# Reading a nanobody interface with phosphoribosyl-ATP pyrophosphatase

The target was phosphoribosyl-ATP pyrophosphatase from Bacillota.

Target sequence: MEDVLTELYEVVTQRHENPQEGSYTCYLFDQGLDKILKKVGEESAETIIAAKNGIKEDTVGEISDLLFHLVVMMKNEGITPDDVKAELSKRHQKSGNLKKFHQVDKNT

Starting nanobody, numbered sequentially: DVQLQESGGGLVQAGGSLRLSCAASGSVSRMLMIGWWRQAPGKEREFVARIIDGTEIELADSVKGRFTISIDSAENTLALQMNRLKPEDTAVYYCFADLLRVYWGQGTQVTVSS

Here is the predicted structure of the unmutated complex.
Amino acid sequence: MEDVLTELYEVVTQRHENPQEGSYTCYLFDQGLDKILKKVGEESAETIIAAKNGIKEDTVGEISDLLFHLVVMMKNEGITPDDVKAELSKRHQKSGNLKKFHQVDKNT
Amino acid sequence: DVQLQESGGGLVQAGGSLRLSCAASGSVSRMLMIGWWRQAPGKEREFVARIIDGTEIELADSVKGRFTISIDSAENTLALQMNRLKPEDTAVYYCFADLLRVYWGQGTQVTVSS
Repeated sequence: MEDVLTELYEVVTQRHENPQEGSYTCYLFDQGLDKILKKVGEESAETIIAAKNGIKEDTVGEISDLLFHLVVMMKNEGITPDDVKAELSKRHQKSGNLKKFHQVDKNT
Repeated sequence: DVQLQESGGGLVQAGGSLRLSCAASGSVSRMLMIGWWRQAPGKEREFVARIIDGTEIELADSVKGRFTISIDSAENTLALQMNRLKPEDTAVYYCFADLLRVYWGQGTQVTVSS
């Protein structure tokens, strides 16, 4: 299993099950859903700002922060990486089928 | 791995001040949580202060109004300004940082004499 979403979920799960002093992840779970959601909103805004500033390294950092907080939210709500991947795979298959259908219509 | 090294500890009279510094090998501004814990002889480790996601500051009730925590991004250091020190502030002070794994410094001794 090499995808980042699953790897990060495993780390977050370990922090959830094995509380550790100084752990930000543990702090987030202790604070609860409203705090976690606030962080997702904040990191989303910071990602937008970083993208507008045009410094790649900063933007990569903010995207990474956003993804991390999304994974914490997922764990808190019982949503797994497989749930998200299944939905995205379903949409990809629909998009591919729709694109193929639209090509035929244009040529016809 | 992130390496953390504290400095600024020492002996100070009650009512005095000290400034602790923590140098990090990784970017302090990108750490998810960074701060200070302390441990007095024969006691459990005690939370002192932390900066959460670079912006939110929390201080233990016992140090509110006396201690200030800050990040110096240019120097890549975390600081703890300790004012109006009391003998009960005597402890080894540990810097900690979280970047998906929690890292701890080796500690610096602070001794507050009567």

All structures and binding outcomes here came from computational prediction, not from measurement.

## CDR3 and the other binding loops

The R50L/L100R variant was predicted to bind worse than the starting design, which remained the current lead. In CDR2, R50 had grazed target Y27. In CDR3, L100 had rested against target F68 and hydrogen-bonded through its backbone to target R15. The variant could not be placed reliably, leaving the cause unclear.

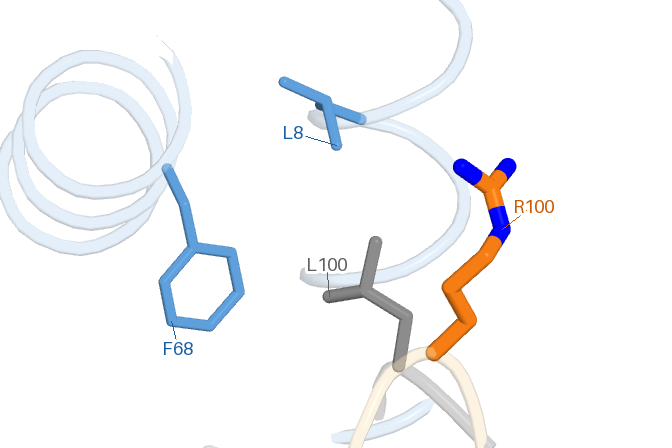
L100R near target L8 and F68, with the old side chain gray, the new one orange and target residues blue. These views use one predicted model apiece and draw its polar contacts as dashes; the discussion ignores those that don't recur across predictions.

Next to the current lead, the F96I/V102T variant bound far better in the prediction and took its place. Both CDR3 positions kept touching target G22, though T102 lacked valine's contacts with target Q20 and S23. Binder W37 now reached G22, and binder E58 hydrogen-bonded to target Y27. A smaller residue at 96 and a more polar one at 102 may together have suited this target loop.

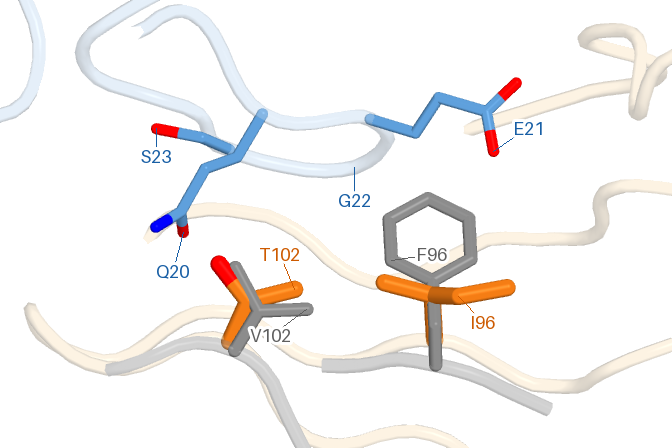
F96I and V102T beside target Q20, E21, G22 and S23.

Taking on R30H and R50Y meant a predicted loss of binding, so neither was kept. CDR1 position 30 had no steady contact before or after, and Y50 met target Y27 as arginine had. Binder R45 even gained a salt bridge to target E21, so the contacts did not explain the loss.

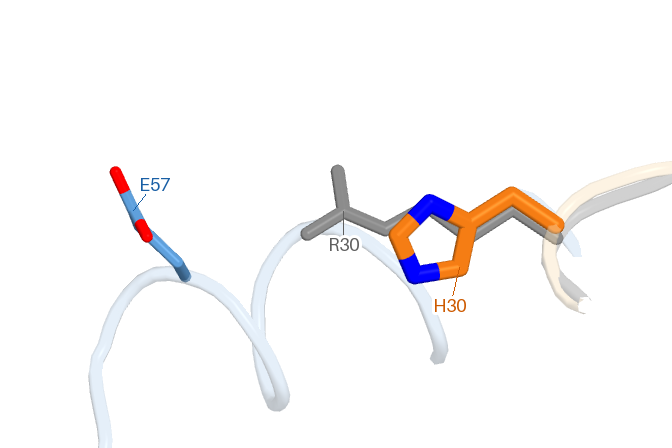
R30H shown with target E57.

With the current lead as the baseline, L100G raised predicted affinity and was carried forward. Leucine had pressed against target L8 and F68, with a backbone hydrogen bond to R15. Glycine only brushed target V11, R15, T25 and F68. Less contact was better here, perhaps because leucine had crowded the site or glycine let CDR3 bend more comfortably.

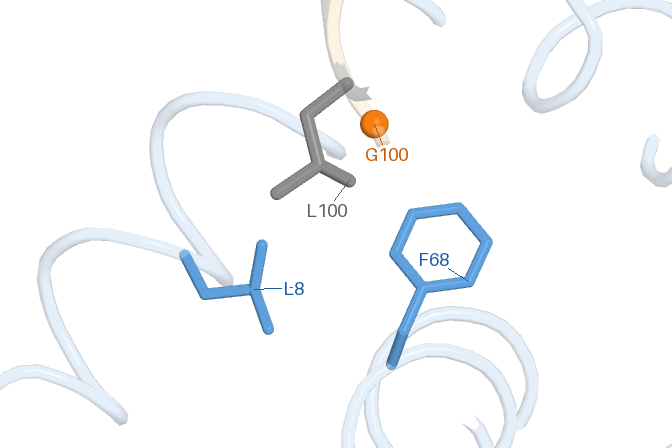
L100G beside target L8 and F68.

## Around target Y24

For predicted binding, L32N was very harmful and was dropped. In CDR1, L32 had spanned target Y24, D65 and F68, whereas asparagine retained only Y24. A polar amide was probably a poor replacement for a hydrocarbon side chain against two aromatic rings.

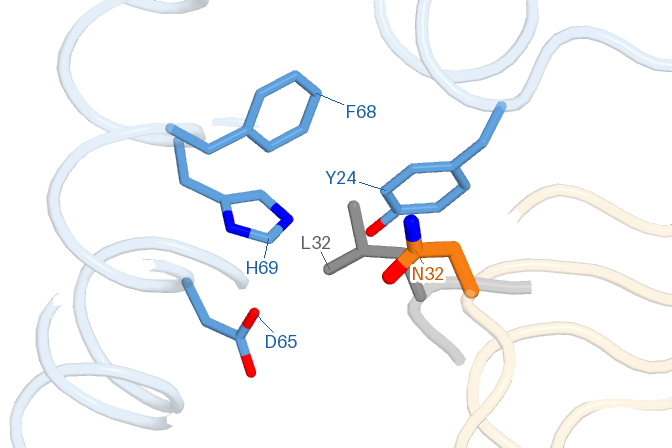
L32N among target Y24, D65, F68 and H69.

The I52L variant was predicted to bind far worse and was set aside. Both residues at this CDR2 position touched target Y24 and Y27, but binder E58 stopped nestling against Y27. Leucine is isoleucine's isomer, branching one carbon farther from the backbone, so shape apparently mattered as well as hydrophobicity.

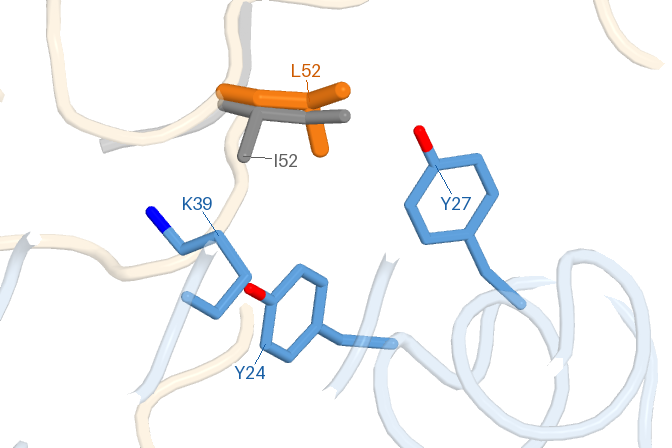
I52L near target Y24, Y27 and K39.

Compared with the current lead, the I52L/D98R variant bound far worse in the model and was discarded. In CDR3, D98 had lain against target Y24 and hydrogen-bonded to its backbone. I52L alone had still yielded a credible complex, but this pair did not, suggesting that a long, positive arginine could not fill aspartate's role.

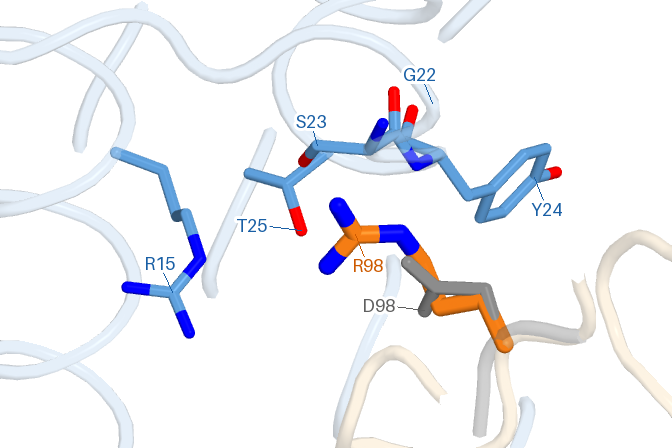
D98R near target R15 and G22 to T25, with the variant overlaid on the earlier design's pose.

## The charged helices and nearby loops

Adopting R30A and D53G would have left predicted binding about unchanged, so the current lead stayed. In this lead, R30 formed salt bridges with target E62 and D65 and a hydrogen bond to the G61 backbone. In CDR2, D53 paired with target K39 but sat near the target's acidic E42, E43, E46 and D65. Neither replacement made steady contact, and lost attraction may have offset relieved repulsion.

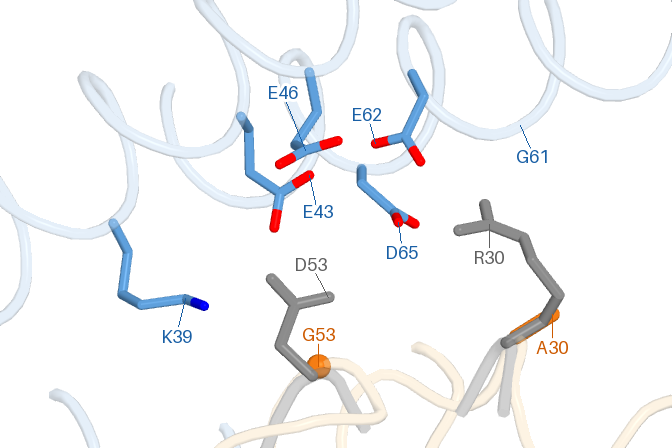
R30A and D53G with target K39, E43, E46, G61, E62 and D65.

Against the same baseline, D53G with L99N raised predicted affinity, and the pair entered the current lead. G53 only skimmed target K39, while CDR3 position 99 had no steady contact as either residue. Removing a negative charge from acidic surroundings plausibly outweighed the lost salt bridge, although an indirect benefit from N99 could not be excluded.

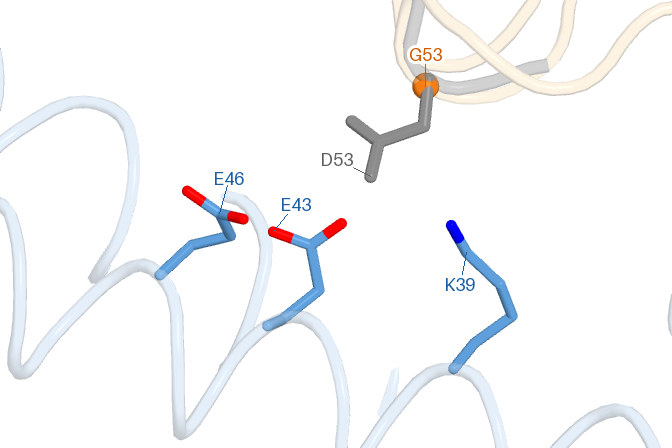
D53G near target K39, E43 and E46.

The E56I/G100V pair was harmful to predicted binding and was not retained. In CDR2, isoleucine gave up E56's salt bridge to target K35 and just grazed target K39 and E42, while binder E58 took over the pairing with K35. Valine added contact with target L8, V11 and F68. Either the missing charge or renewed bulk at 100 could have been responsible.

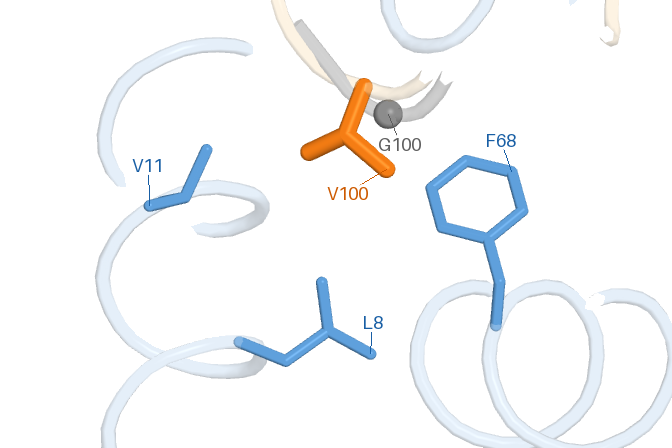
G100V against target L8, V11 and F68.

## Along the G22 loop and F68

The R50W/T102N variant was predicted to bind worse, leaving the current lead in place. W50 touched target Y27 as arginine had, and N102 matched threonine's contacts, which in this lead were target G22 and S23. The unchanged partners offered no explanation.

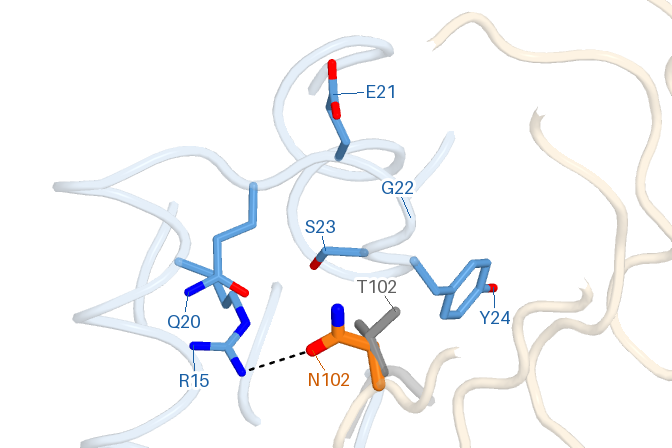
T102N beside target R15 and Q20 to Y24.

Next to the current lead, the G100S variant bound about equally well in the prediction and was not adopted. Serine settled against target F68, which glycine had only brushed. The site apparently had room for a small side chain, without rewarding it.

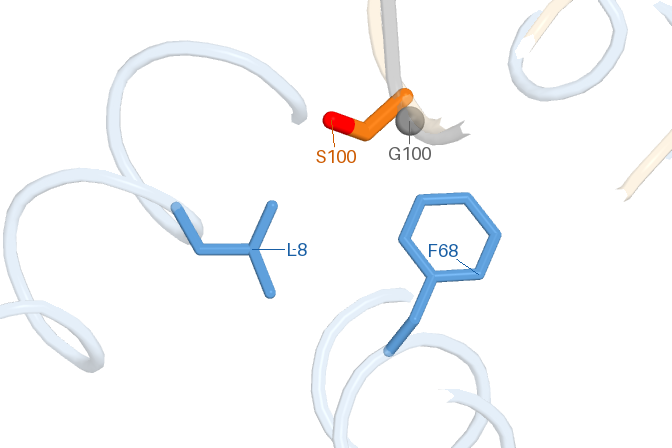
G100S near target L8 and F68.

Taking on I96R and D98V brought a large predicted loss of binding, and both were dropped. No trustworthy complex emerged. Arginine put a long, charged chain where I96 had met target G22, and valine could not reproduce a side-chain hydrogen bond to the target's Y24 backbone. Either might have disrupted the fit.

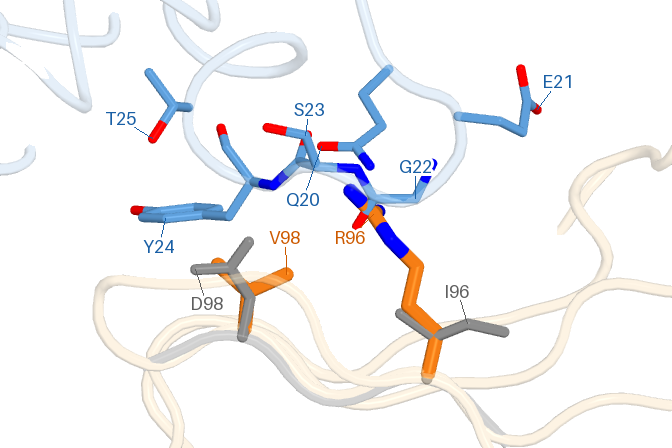
I96R and D98V near target Q20 to T25, with the variant overlaid on the earlier design's pose.

Relative to the current lead, M33A with G100Y sharply lowered predicted affinity and was rejected. In CDR1, alanine still touched target Y24, though with less side chain to offer than methionine. Y100 reached target L8 and F68 and hydrogen-bonded to the target's S64 backbone. The result fitted a preference for small residues at 100, but M33A might have been equally costly.

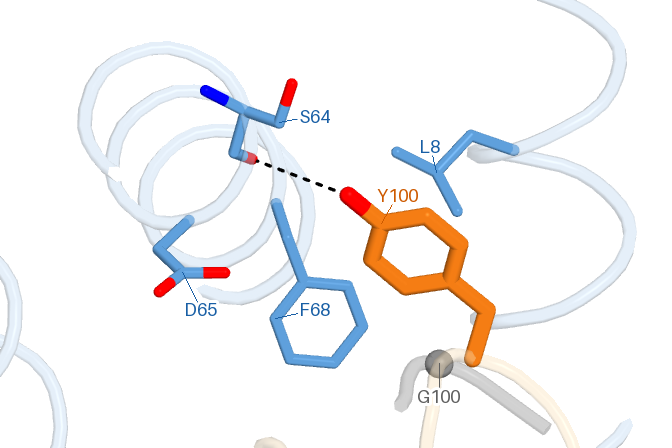
G100Y among target L8, S64, D65 and F68.

For modelled binding, M33F with D98G was very harmful, and neither was kept. Both original residues had contacted target Y24, and the variant's placement was uncertain. Phenylalanine added a rigid ring, while glycine removed the hydrogen-bonding carboxylate. Every D98 replacement had left the complex unresolved, although each came with another substitution.

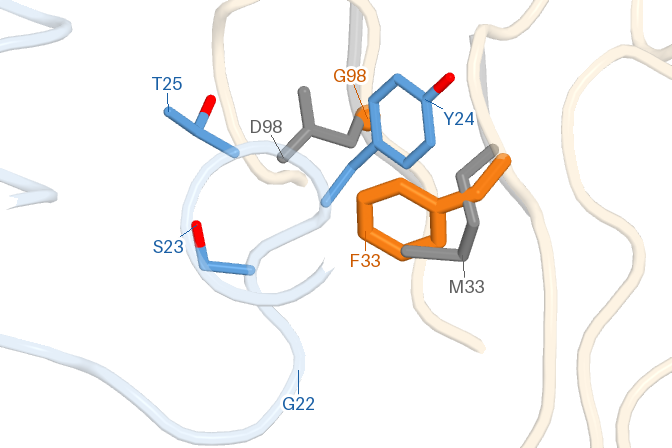
M33F and D98G beside target G22, S23, Y24 and T25.

The I96F/T102V variant was predicted to bind far worse and was discarded. It restored the starting residues, and both positions kept their partners in the target's G22 loop. However, binder M33 spread onto target G22, S23 and Y27, while binder R30 lost target G61 and E62. The pair seemed to affect how the whole nanobody sat.

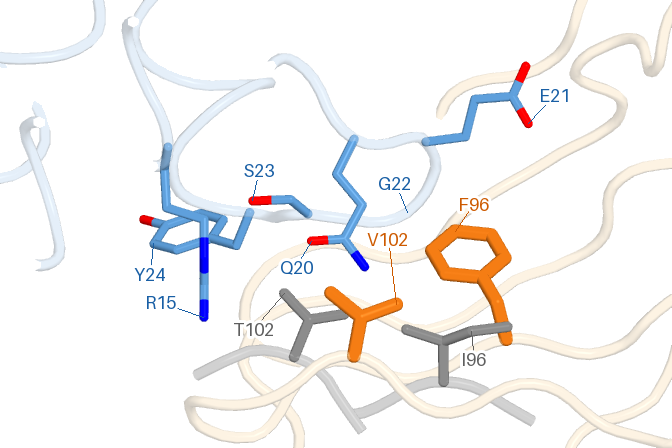
I96F and T102V beside target R15 and Q20 to Y24.

Beside the current lead, the T102S variant bound about as well in the model, so threonine stayed. Serine traded close contact with target G22 and S23 for a hydrogen bond to the G22 backbone. Either small hydroxyl-bearing residue seemed to suit this loop.

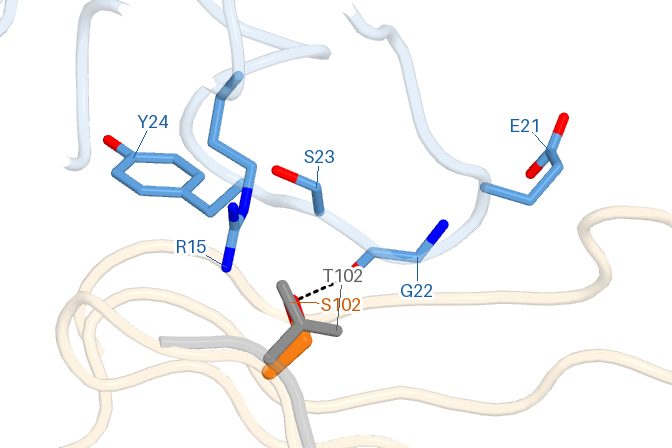
T102S near target R15 and E21 to Y24.

Adopting G100L and T102V would have meant a large predicted loss of binding, so the current lead stood. L100 regained target L8, F68 and the backbone hydrogen bond to R15, and V102 reached target Q20 again. Binder L32, meanwhile, lost touch with target D65. Added bulk at 100 may have displaced neighboring contacts, though valine's share was not isolated.

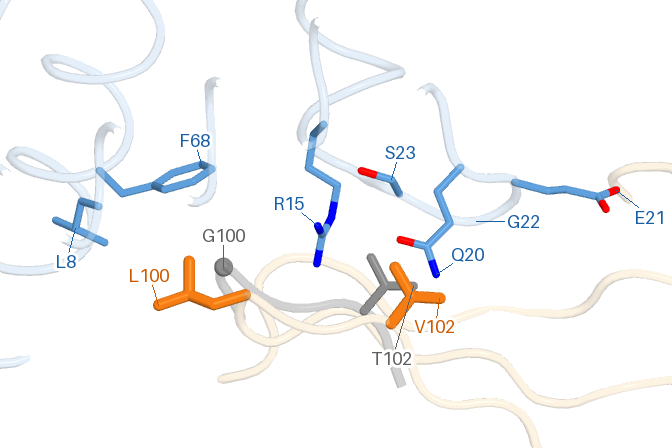
G100L and T102V with target L8, R15, Q20 to S23 and F68.

## The interface as a whole

The best design carried D53G, F96I, L99N, L100G and V102T. It was predicted to bind far better than the starting nanobody, with a confidently modelled interface.

Final sequence: DVQLQESGGGLVQAGGSLRLSCAASGSVSRMLMIGWWRQAPGKEREFVARIIGGTEIELADSVKGRFTISIDSAENTLALQMNRLKPEDTAVYYCIADNGRTYWGQGTQVTVSS

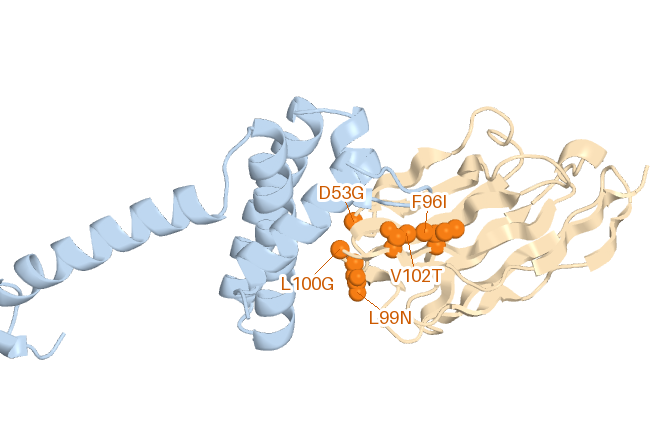
The final complex, with the target pale blue, the binder pale orange and side chains that differ from the start as orange spheres.

The predictions favored well-fitted hydrophobic residues around the target's Y24, Y27 and F68. Binder L32 and I52 had the clearest support, since a single substitution at either was very costly. M33 and D98 also met Y24, and aspartate's hydrogen bond to that backbone looked worth preserving. Binder R50 and E58 flanked Y27.

Along the target's E21 to S23 loop, the favored binder combined isoleucine at 96 with threonine or serine at 102, supported by framework W37 and W104. At position 100, facing target F68, glycine or serine fared best. Binder R30 and E56 supplied complementary charges to target E62/D65 and K35, though their individual value was not established.

The predictions argued against bulk at 100, restoring F96 and V102 together and, more tentatively, an acidic residue at 53. They often favored a better-fitting side chain over one that simply touched more of the target.